Fitting a nanobody to a SnoaL-like domain

How does a binder settle onto a surface that mixes acidic side chains with aromatic rings? Carboxylates give up their water reluctantly and need polar partners in return, while rings tend to favor nonpolar company. That is the problem posed by this site, spread over helices and loops of a SnoaL-like domain-containing protein from Cellvibrio.

Here is the target: MLDQPENILHEKNELLVTRFLTSIFKHQITGQEKTALFSNTLMDTLSCQGFPEFNPQTSTELSGFLNYLLDVFRQPTISINTITADDTTVLIHFRIQGNHHEEFMGLTASCGKLLLTAHIRFTLRENKISEISMYNKHVSLTTNKGYTYELTNQQDPIPQ

And here is the starting nanobody: QVQLQESGGGLVQAGGSLRLSCAASGYTSSIRLMGWYRQAPGKEREFVAAINRGGRTFYADSVKGRFTISRDNAKNTVYLQMNSLKPEDTAVYYCAAVLSGTNNFDYWGQGTQVTVSS

Predicted structure:
Amino acid sequence: MLDQPENILHEKNELLVTRFLTSIFKHQITGQEKTALFSNTLMDTLSCQGFPEFNPQTSTELSGFLNYLLDVFRQPTISINTITADDTTVLIHFRIQGNHHEEFMGLTASCGKLLLTAHIRFTLRENKISEISMYNKHVSLTTNKGYTYELTNQQDPIPQ
Amino acid sequence: QVQLQESGGGLVQAGGSLRLSCAASGYTSSIRLMGWYRQAPGKEREFVAAINRGGRTFYADSVKGRFTISRDNAKNTVYLQMNSLKPEDTAVYYCAAVLSGTNNFDYWGQGTQVTVSS
């Protein structure tokens, strides 16, 4: 039985995903450090589904999408509420909250608090991410006057 | 169907500027996002910039701060203003579009050559 090697691989896969997300959203690395992270973490060609606006198909498209998210969620706080992995996949329940600075999924920038939660499945090949699927997206906006607007998970978001 | 036509490519010295245009025709009301990719010899095609119908922009790290994408909705045309050009920006630049019903860049122009001399 190979339980110890499988447990180490599952932990390595979880660490790869969590380090990627924290480097981008928590540490907000840039420049050559970001380039090295992308080269070490992502396949050049990606298969992405369920992303708002467009599905990235390359690491440079994903970088462009992540720059957009950092413009939308200013001063972001992230959490990974659950994480499980096997030999080839990592499944997370991801949360990001920040100051709503740019239009996102049909919501005009408001200076309120924007919250996105989603399930994200990462598929790995050759110790790098090759696929990213986002699903069960939930978006809420709390305005500075305390009103809360929610969007439910649909293929296209519909304001409540 | 949608057709995309690039123009404005050419030869420019390093540090110079160039403006690319992409005109869309056909069922243009179905376009949700238009953008630019580039491909240098011997390299894979890479994302450069995109703009959605509402004017939201997306940029690759390598061009952010130097390139500006903009849109003229009345003309169904997007522009890529390229400033502070470097020899590394030498490539064929392709216009691409995302239509309603998908989130994929499925429609492509024929490309325009940009050459930045040192």
């Amino acid at each position: 039985m190979l339980d110890q090697p499988e447990n180490i691989l599952h932990e390595k896969n979880e660490l790869l995903v969590t380090r990627f997300l924290t480097s981008i959203f928590k540490h907000q690395i840039t420049g050559q450090e970001k380039t090295a992270l992308f080269s070490n973490t992502l396949m050049d060609t990606l298969s992405c589904q369920g992303f708002p606006e467009f599905n990235p198909q390359t690491s440079t498209e994903l970088s462009g999408f992540l720059n957009y998210l950092l413009d939308v969620f200013r001063q972001p706080t992230i959490s990974i509420n659950t994480i499980t992995a096997d030999d080839t996949t990592v499944l997370i329940h991801f949360r990001i909250q920040g100051n709503h600075h740019e239009e996102f999924m049909g919501l005009t920038a408001s200076c309120g608090k924007l919250l996105l939660t989603a399930h994200i499945r990462f598929t790995l090949r050759e110790n790098k991410i090759s696929e990213i699927s986002m699903y069960n997206k939930h978006v809420s906006l709390t305005t500075n006057k305390g009103y809360t607007y929610e969007l439910t998970n649909q293929q296209d978001p519909i304001p409540q | 169907q949608v057709q995309l036509q690039e123009s404005g490519g050419g030869l420019v010295q390093a540090g110079g500027s160039l403006r690319l245009s992409c005109a869309a025709s056909g069922y243009t009301s179905s376009i949700r996002l238009m953008g630019w990719y580039r491909q240098a010899p011997g390299k894979e095609r890479e994302f450069v910039a995109a703009i959605n119908r509402g004017g939201r922009t997306f940029y690759a790290d390598s061009v952010k701060g130097r390139f500006t994408i903009s849109r003229d909705n009345a003309k169904n045309t997007v522009y890529l203003q390229m400033n502070s050009l470097k020899p590394e920006d030498t490539a064929v630049y392709y216009c691409a579009a995302v239509l309603s019903g998908t989130n994929n860049f499925d429609y492509w122009g024929q490309g325009t050559q940009v050459t930045v001399s040192s």

Residues are numbered sequentially along each chain, with no antibody scheme. Every structure and outcome here is computed, and none has been confirmed by experiment. Each candidate makes one nanobody mutation in the template, meaning the best design so far.

We begin with N52Y in CDR2, where the asparagine hydrogen-bonds to target E53. Against the template, the predicted outcome is a large loss. No reliable pose emerges, so we can only suspect that the ring is too bulky.

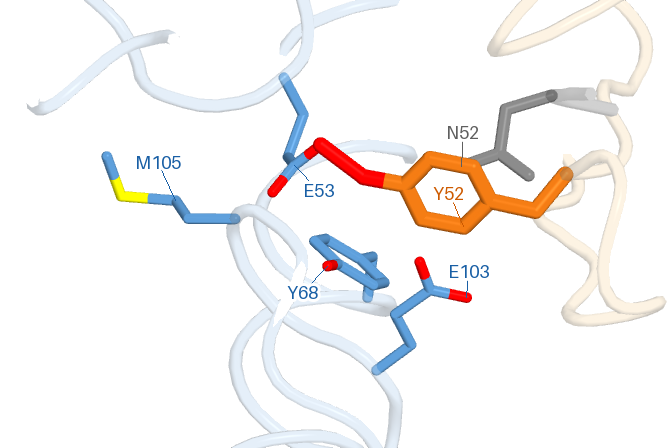
N52Y near target E53, Y68, E103 and M105, with the old side chain gray, the new one orange and target residues blue. In every panel, a dashed line is a polar contact in that particular model; the text goes by what most predictions agree on, which may be fewer bonds.

In CDR3, F105V replaces a ring that rests against target F54. This candidate is predicted to associate far less readily than the template. Its placement is uncertain, and valine may be too short to cover the target's ring.

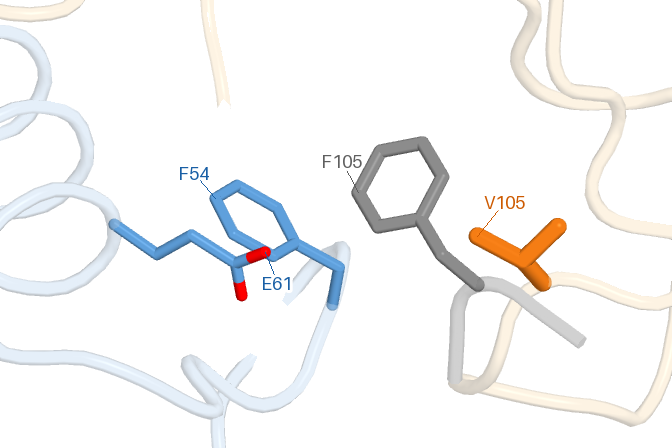
F105V with target F54 and E61.

Next door, N104R replaces an asparagine that hydrogen-bonds to target N55. Predicted recognition of the target is better. The arginine lies against target Q57, and nanobody R56 picks up target E103, although nanobody N103 loses contact with target F51 and F54. The longer reach may be what helps. N104R joins the template.

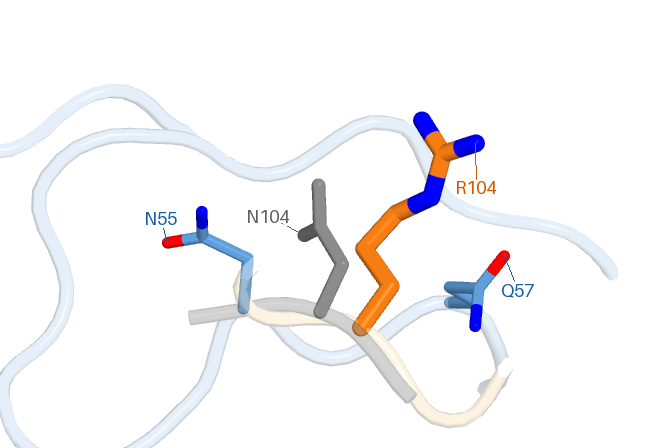
N104R with target N55 and Q57.

L33I alters a CDR1 leucine that touches target F54. The computed verdict is impaired binding. Isoleucine touches both target E53 and F54, so the contacts alone don't explain the drop.

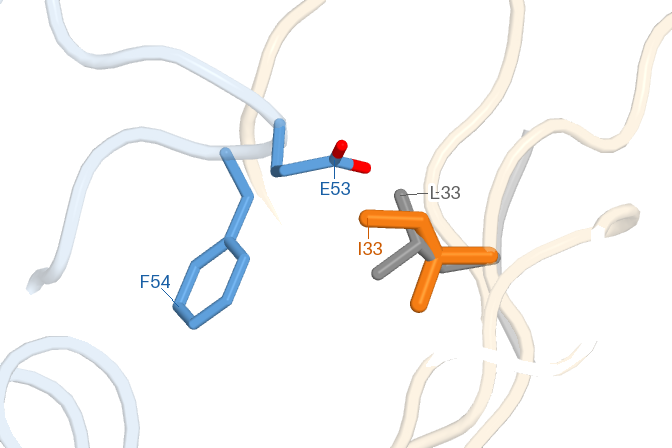
L33I with target E53 and F54.

F105H puts a smaller, more polar ring in place of the one meeting target F54. The takeaway is that predicted binding deteriorates sharply. The model finds no convincing arrangement, which suggests that aromatic character alone is insufficient.

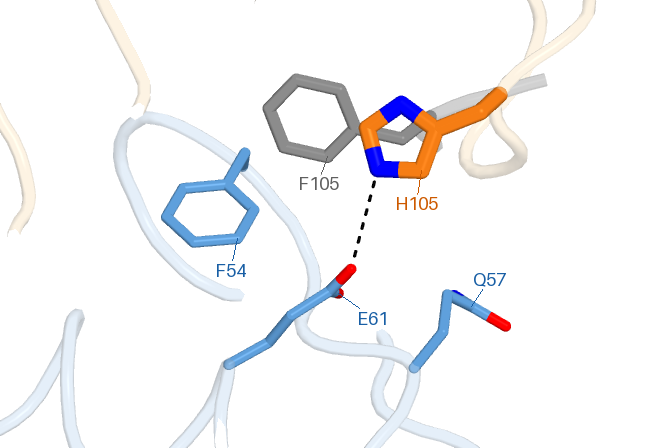
F105H with target F54, Q57 and E61.

R56G removes a CDR2 arginine that forms salt bridges with target E53 and E103 and leans on target Y68. The modelled grip is much tighter than before. Glycine only grazes target Y68 and E102, but nanobody N52 now hydrogen-bonds to target E103, and both it and nanobody L33 press against target E53. Removing the bulk probably lets these neighbors settle in, outweighing the lost salt bridges. The template now carries N104R and R56G.

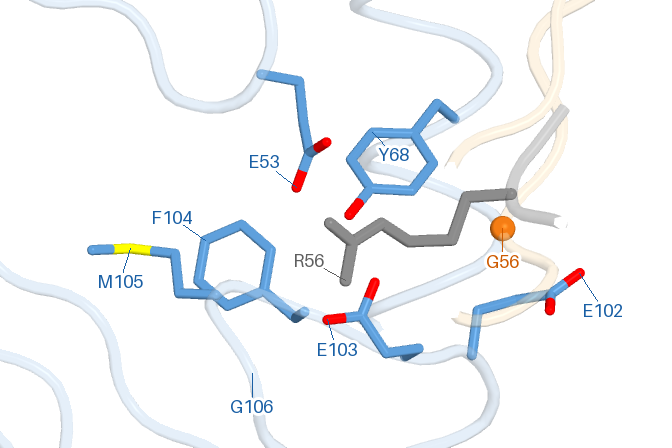
R56G with target residues including E53, Y68, E102 and E103.

L33T changes the leucine that now contacts both target E53 and F54. The predicted outcome is a loss. Threonine merely brushes E53, apparently too short and polar to stand in for leucine.

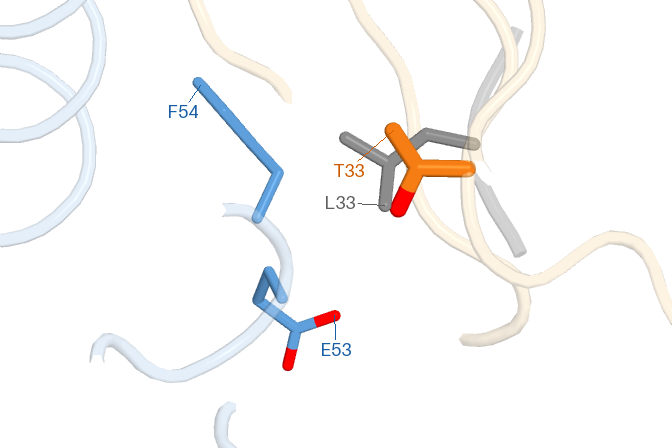
L33T with target E53 and F54.

Beside it, R32H replaces an arginine that by now hardly reaches target E53. This candidate is expected to associate about as readily as the template. Histidine hydrogen-bonds to E53, but nanobody N52 stops packing there and nanobody K64 loses its salt bridge to target D71. These changes may cancel, and the template stands.

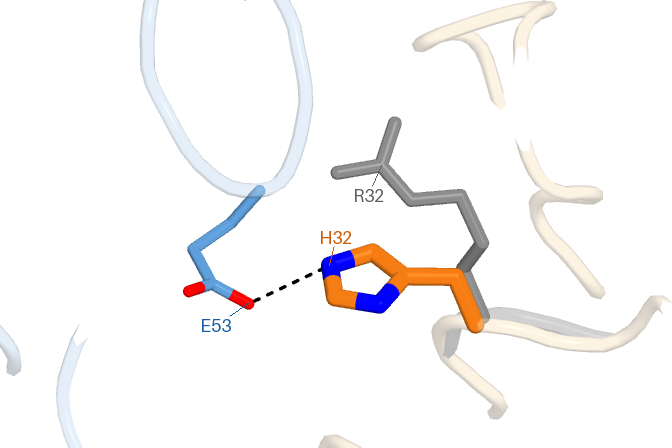
R32H with target E53.

F58Q replaces a CDR2 ring nestled among target E53, F54, G64, F65 and Y68. Predicted recognition is far poorer. Glutamine finds no lasting partner, the pose shifts, and nanobody L33 and N52 lose target E53. The ring seems to anchor this whole region.

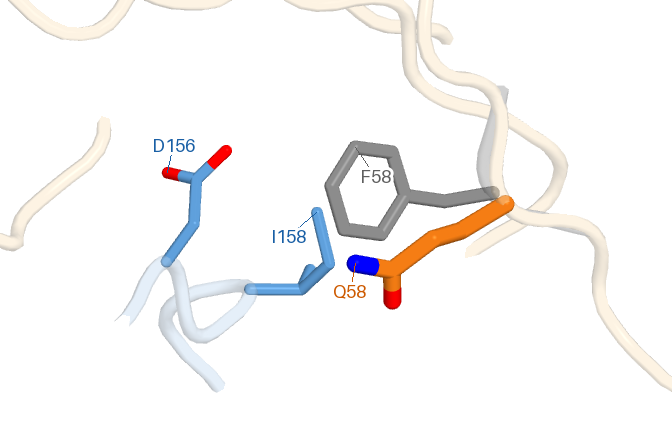
F58Q with target D156 and I158, the old binder laid onto the new pose.

G56L adds a side chain where glycine skims target Y68 and E102. The computed verdict is severe impairment. Leucine contacts both, along with target E53 and E103, yet nanobody N52 loses its packing on E53 and its hydrogen bond to E103. As with arginine, bulk here appears to crowd out a more useful interaction.

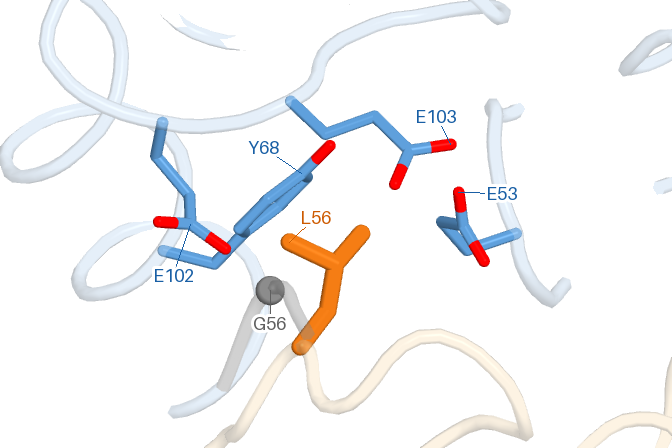
G56L with target E53, Y68, E102 and E103.

F105I offers a branched hydrocarbon in place of the ring against target F54. The takeaway is a steep decline in predicted binding. Isoleucine holds no consistent contact and the nanobody shifts, so being hydrophobic seems not to be enough.

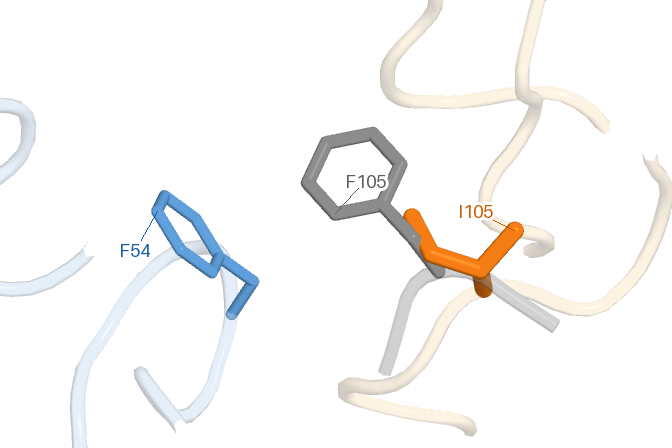
F105I with target F54.

F105L moves the branch farther out, again replacing the partner of target F54. The modelled grip is much looser. There is no trustworthy pose to inspect, but leucine may lack the broad, flat face needed.

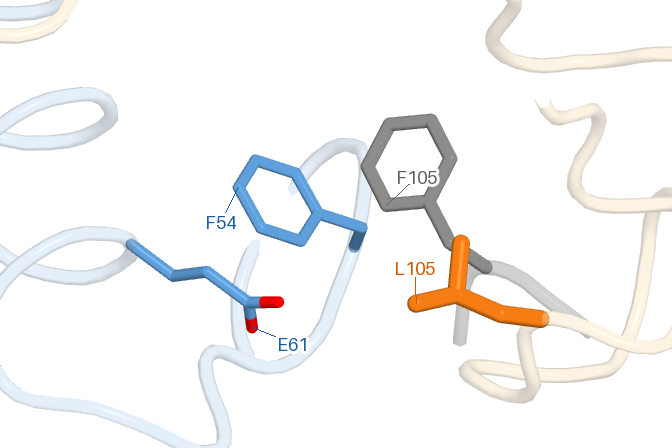
F105L with target F54 and E61, the variant laid onto the earlier design's pose.

F105N trades that same contact with target F54 for a small amide. The predicted outcome is a large loss. Asparagine just grazes target E61, and although nanobody N103 regains target F54, it apparently cannot replace the ring.

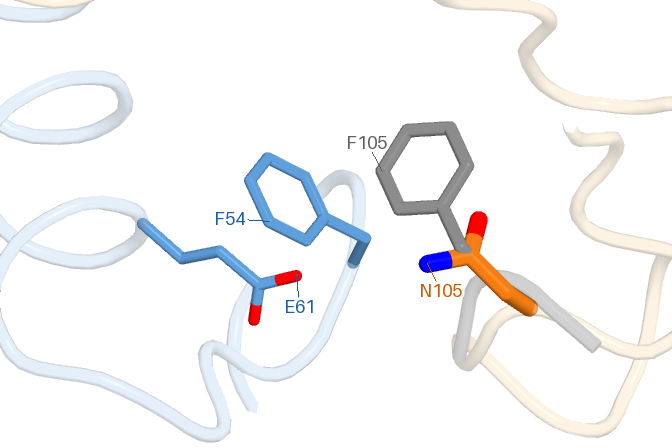
F105N with target F54 and E61.

L33F enlarges the leucine lying against target E53 and F54. This candidate is predicted to associate far less readily. The ring keeps both partners, but nanobody N52 and F58 stop packing on E53, and the backbone of nanobody Y59 loses target N67. Together with isoleucine and threonine, this suggests a space suited to leucine's particular shape.

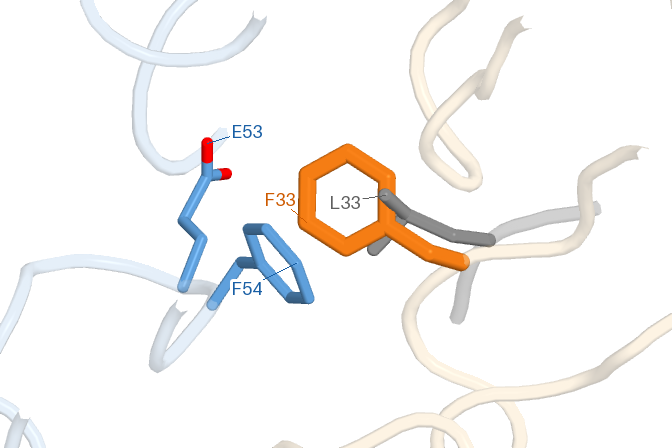
L33F with target E53 and F54.

N52I replaces the amide that hydrogen-bonds to target E53 and E103. Predicted recognition is far poorer. Isoleucine touches both glutamates but can donate no side-chain hydrogen bond, probably leaving their charges poorly satisfied. Given the tyrosine result, the position seems to need both polarity and compactness.

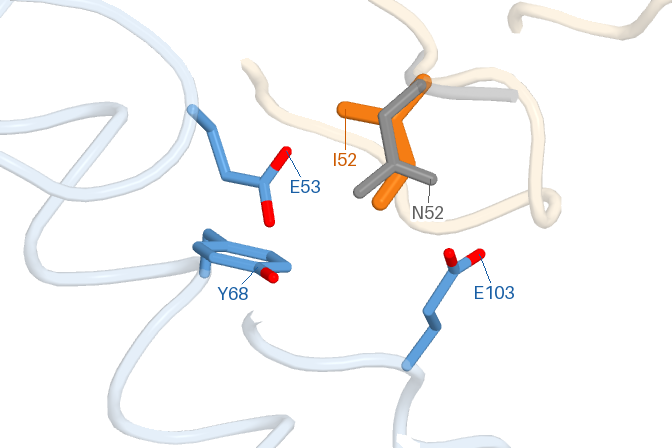
N52I with target E53, Y68 and E103.

In CDR3, N103T changes a residue whose backbone hydrogen-bonds to that of target N55. The computed verdict is essentially no change. Threonine keeps that bond and adds hydrogen bonding and packing with N55, to no evident benefit. The backbone may be what matters, and asparagine stays.

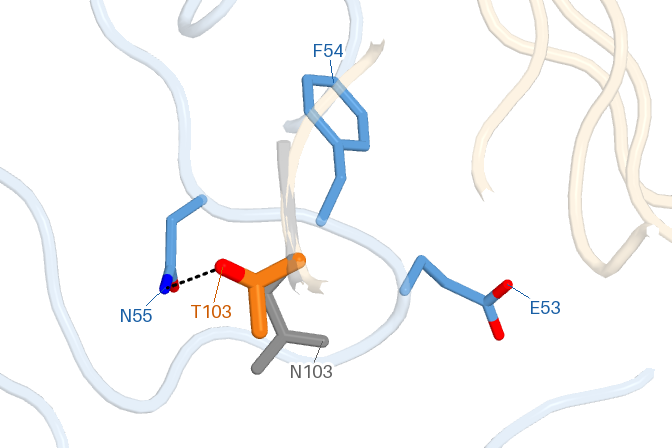
N103T with target E53, F54 and N55.

G54P stiffens CDR2 at a glycine that scarcely meets target E103. The takeaway is that predicted binding holds steady. Proline rests against E103, so the loop seems to accept it without profiting, and we keep glycine.

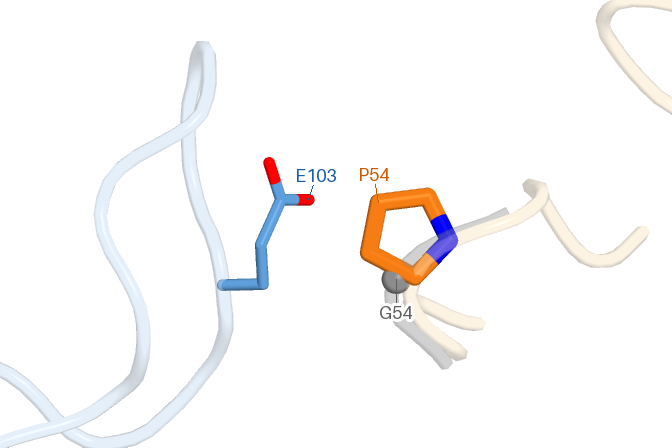
G54P with target E103.

Y59Q changes a CDR2 residue that hydrogen-bonds to target N67 through its backbone. The modelled grip is about the same as before. Glutamine preserves the bond, as we might expect when the side chain takes no part in it. The template is unchanged.

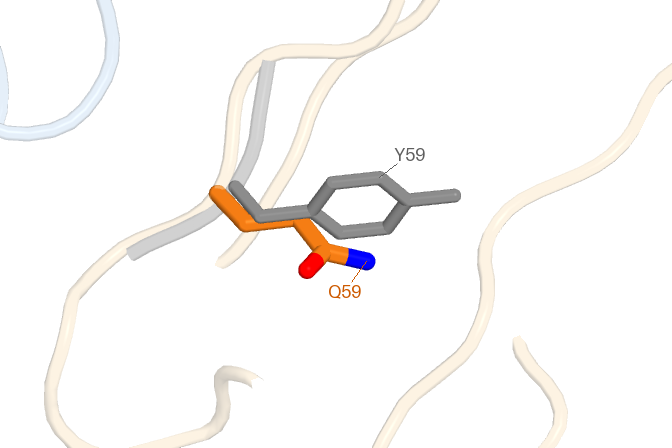
Y59Q, with no target residue close enough to be drawn.

The best design overall therefore carries R56G and N104R. It has a confidently modelled interface and is predicted to bind far better than the starting nanobody.

Here is its sequence: QVQLQESGGGLVQAGGSLRLSCAASGYTSSIRLMGWYRQAPGKEREFVAAINRGGGTFYADSVKGRFTISRDNAKNTVYLQMNSLKPEDTAVYYCAAVLSGTNRFDYWGQGTQVTVSS

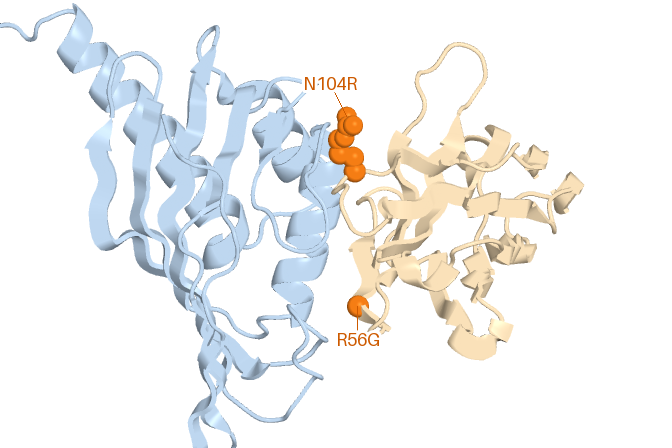
The whole final complex, with the target pale blue, the binder pale orange and side chains that differ from the start as orange spheres.

So what does this target want? The predictions favor a nonpolar cluster around target F54, built from nanobody L33, F58 and F105, with V98 alongside. They favor phenylalanine at 58 and 105 and leucine at 33 over every substitute tried. For target E53 and E103, they favor a compact hydrogen-bond donor, nanobody N52, with glycine at 56 leaving it room. Arginine is preferred to asparagine at 104, where it reaches target Q57.

The framework also contributes, though no candidate tests it: nanobody Y37 and F47 meet target E61, while nanobody D61 and K64 form salt bridges with target K34 and D71, respectively. Nanobody positions 59 and 103 supply backbone hydrogen bonds and, like 32 and 54, tolerate the substitutions tried. What the predictions discourage is giving up either anchoring ring, reshaping position 33, putting a bulky or greasy residue at 52, or filling the space at 56, even with a side chain that makes attractive contacts of its own.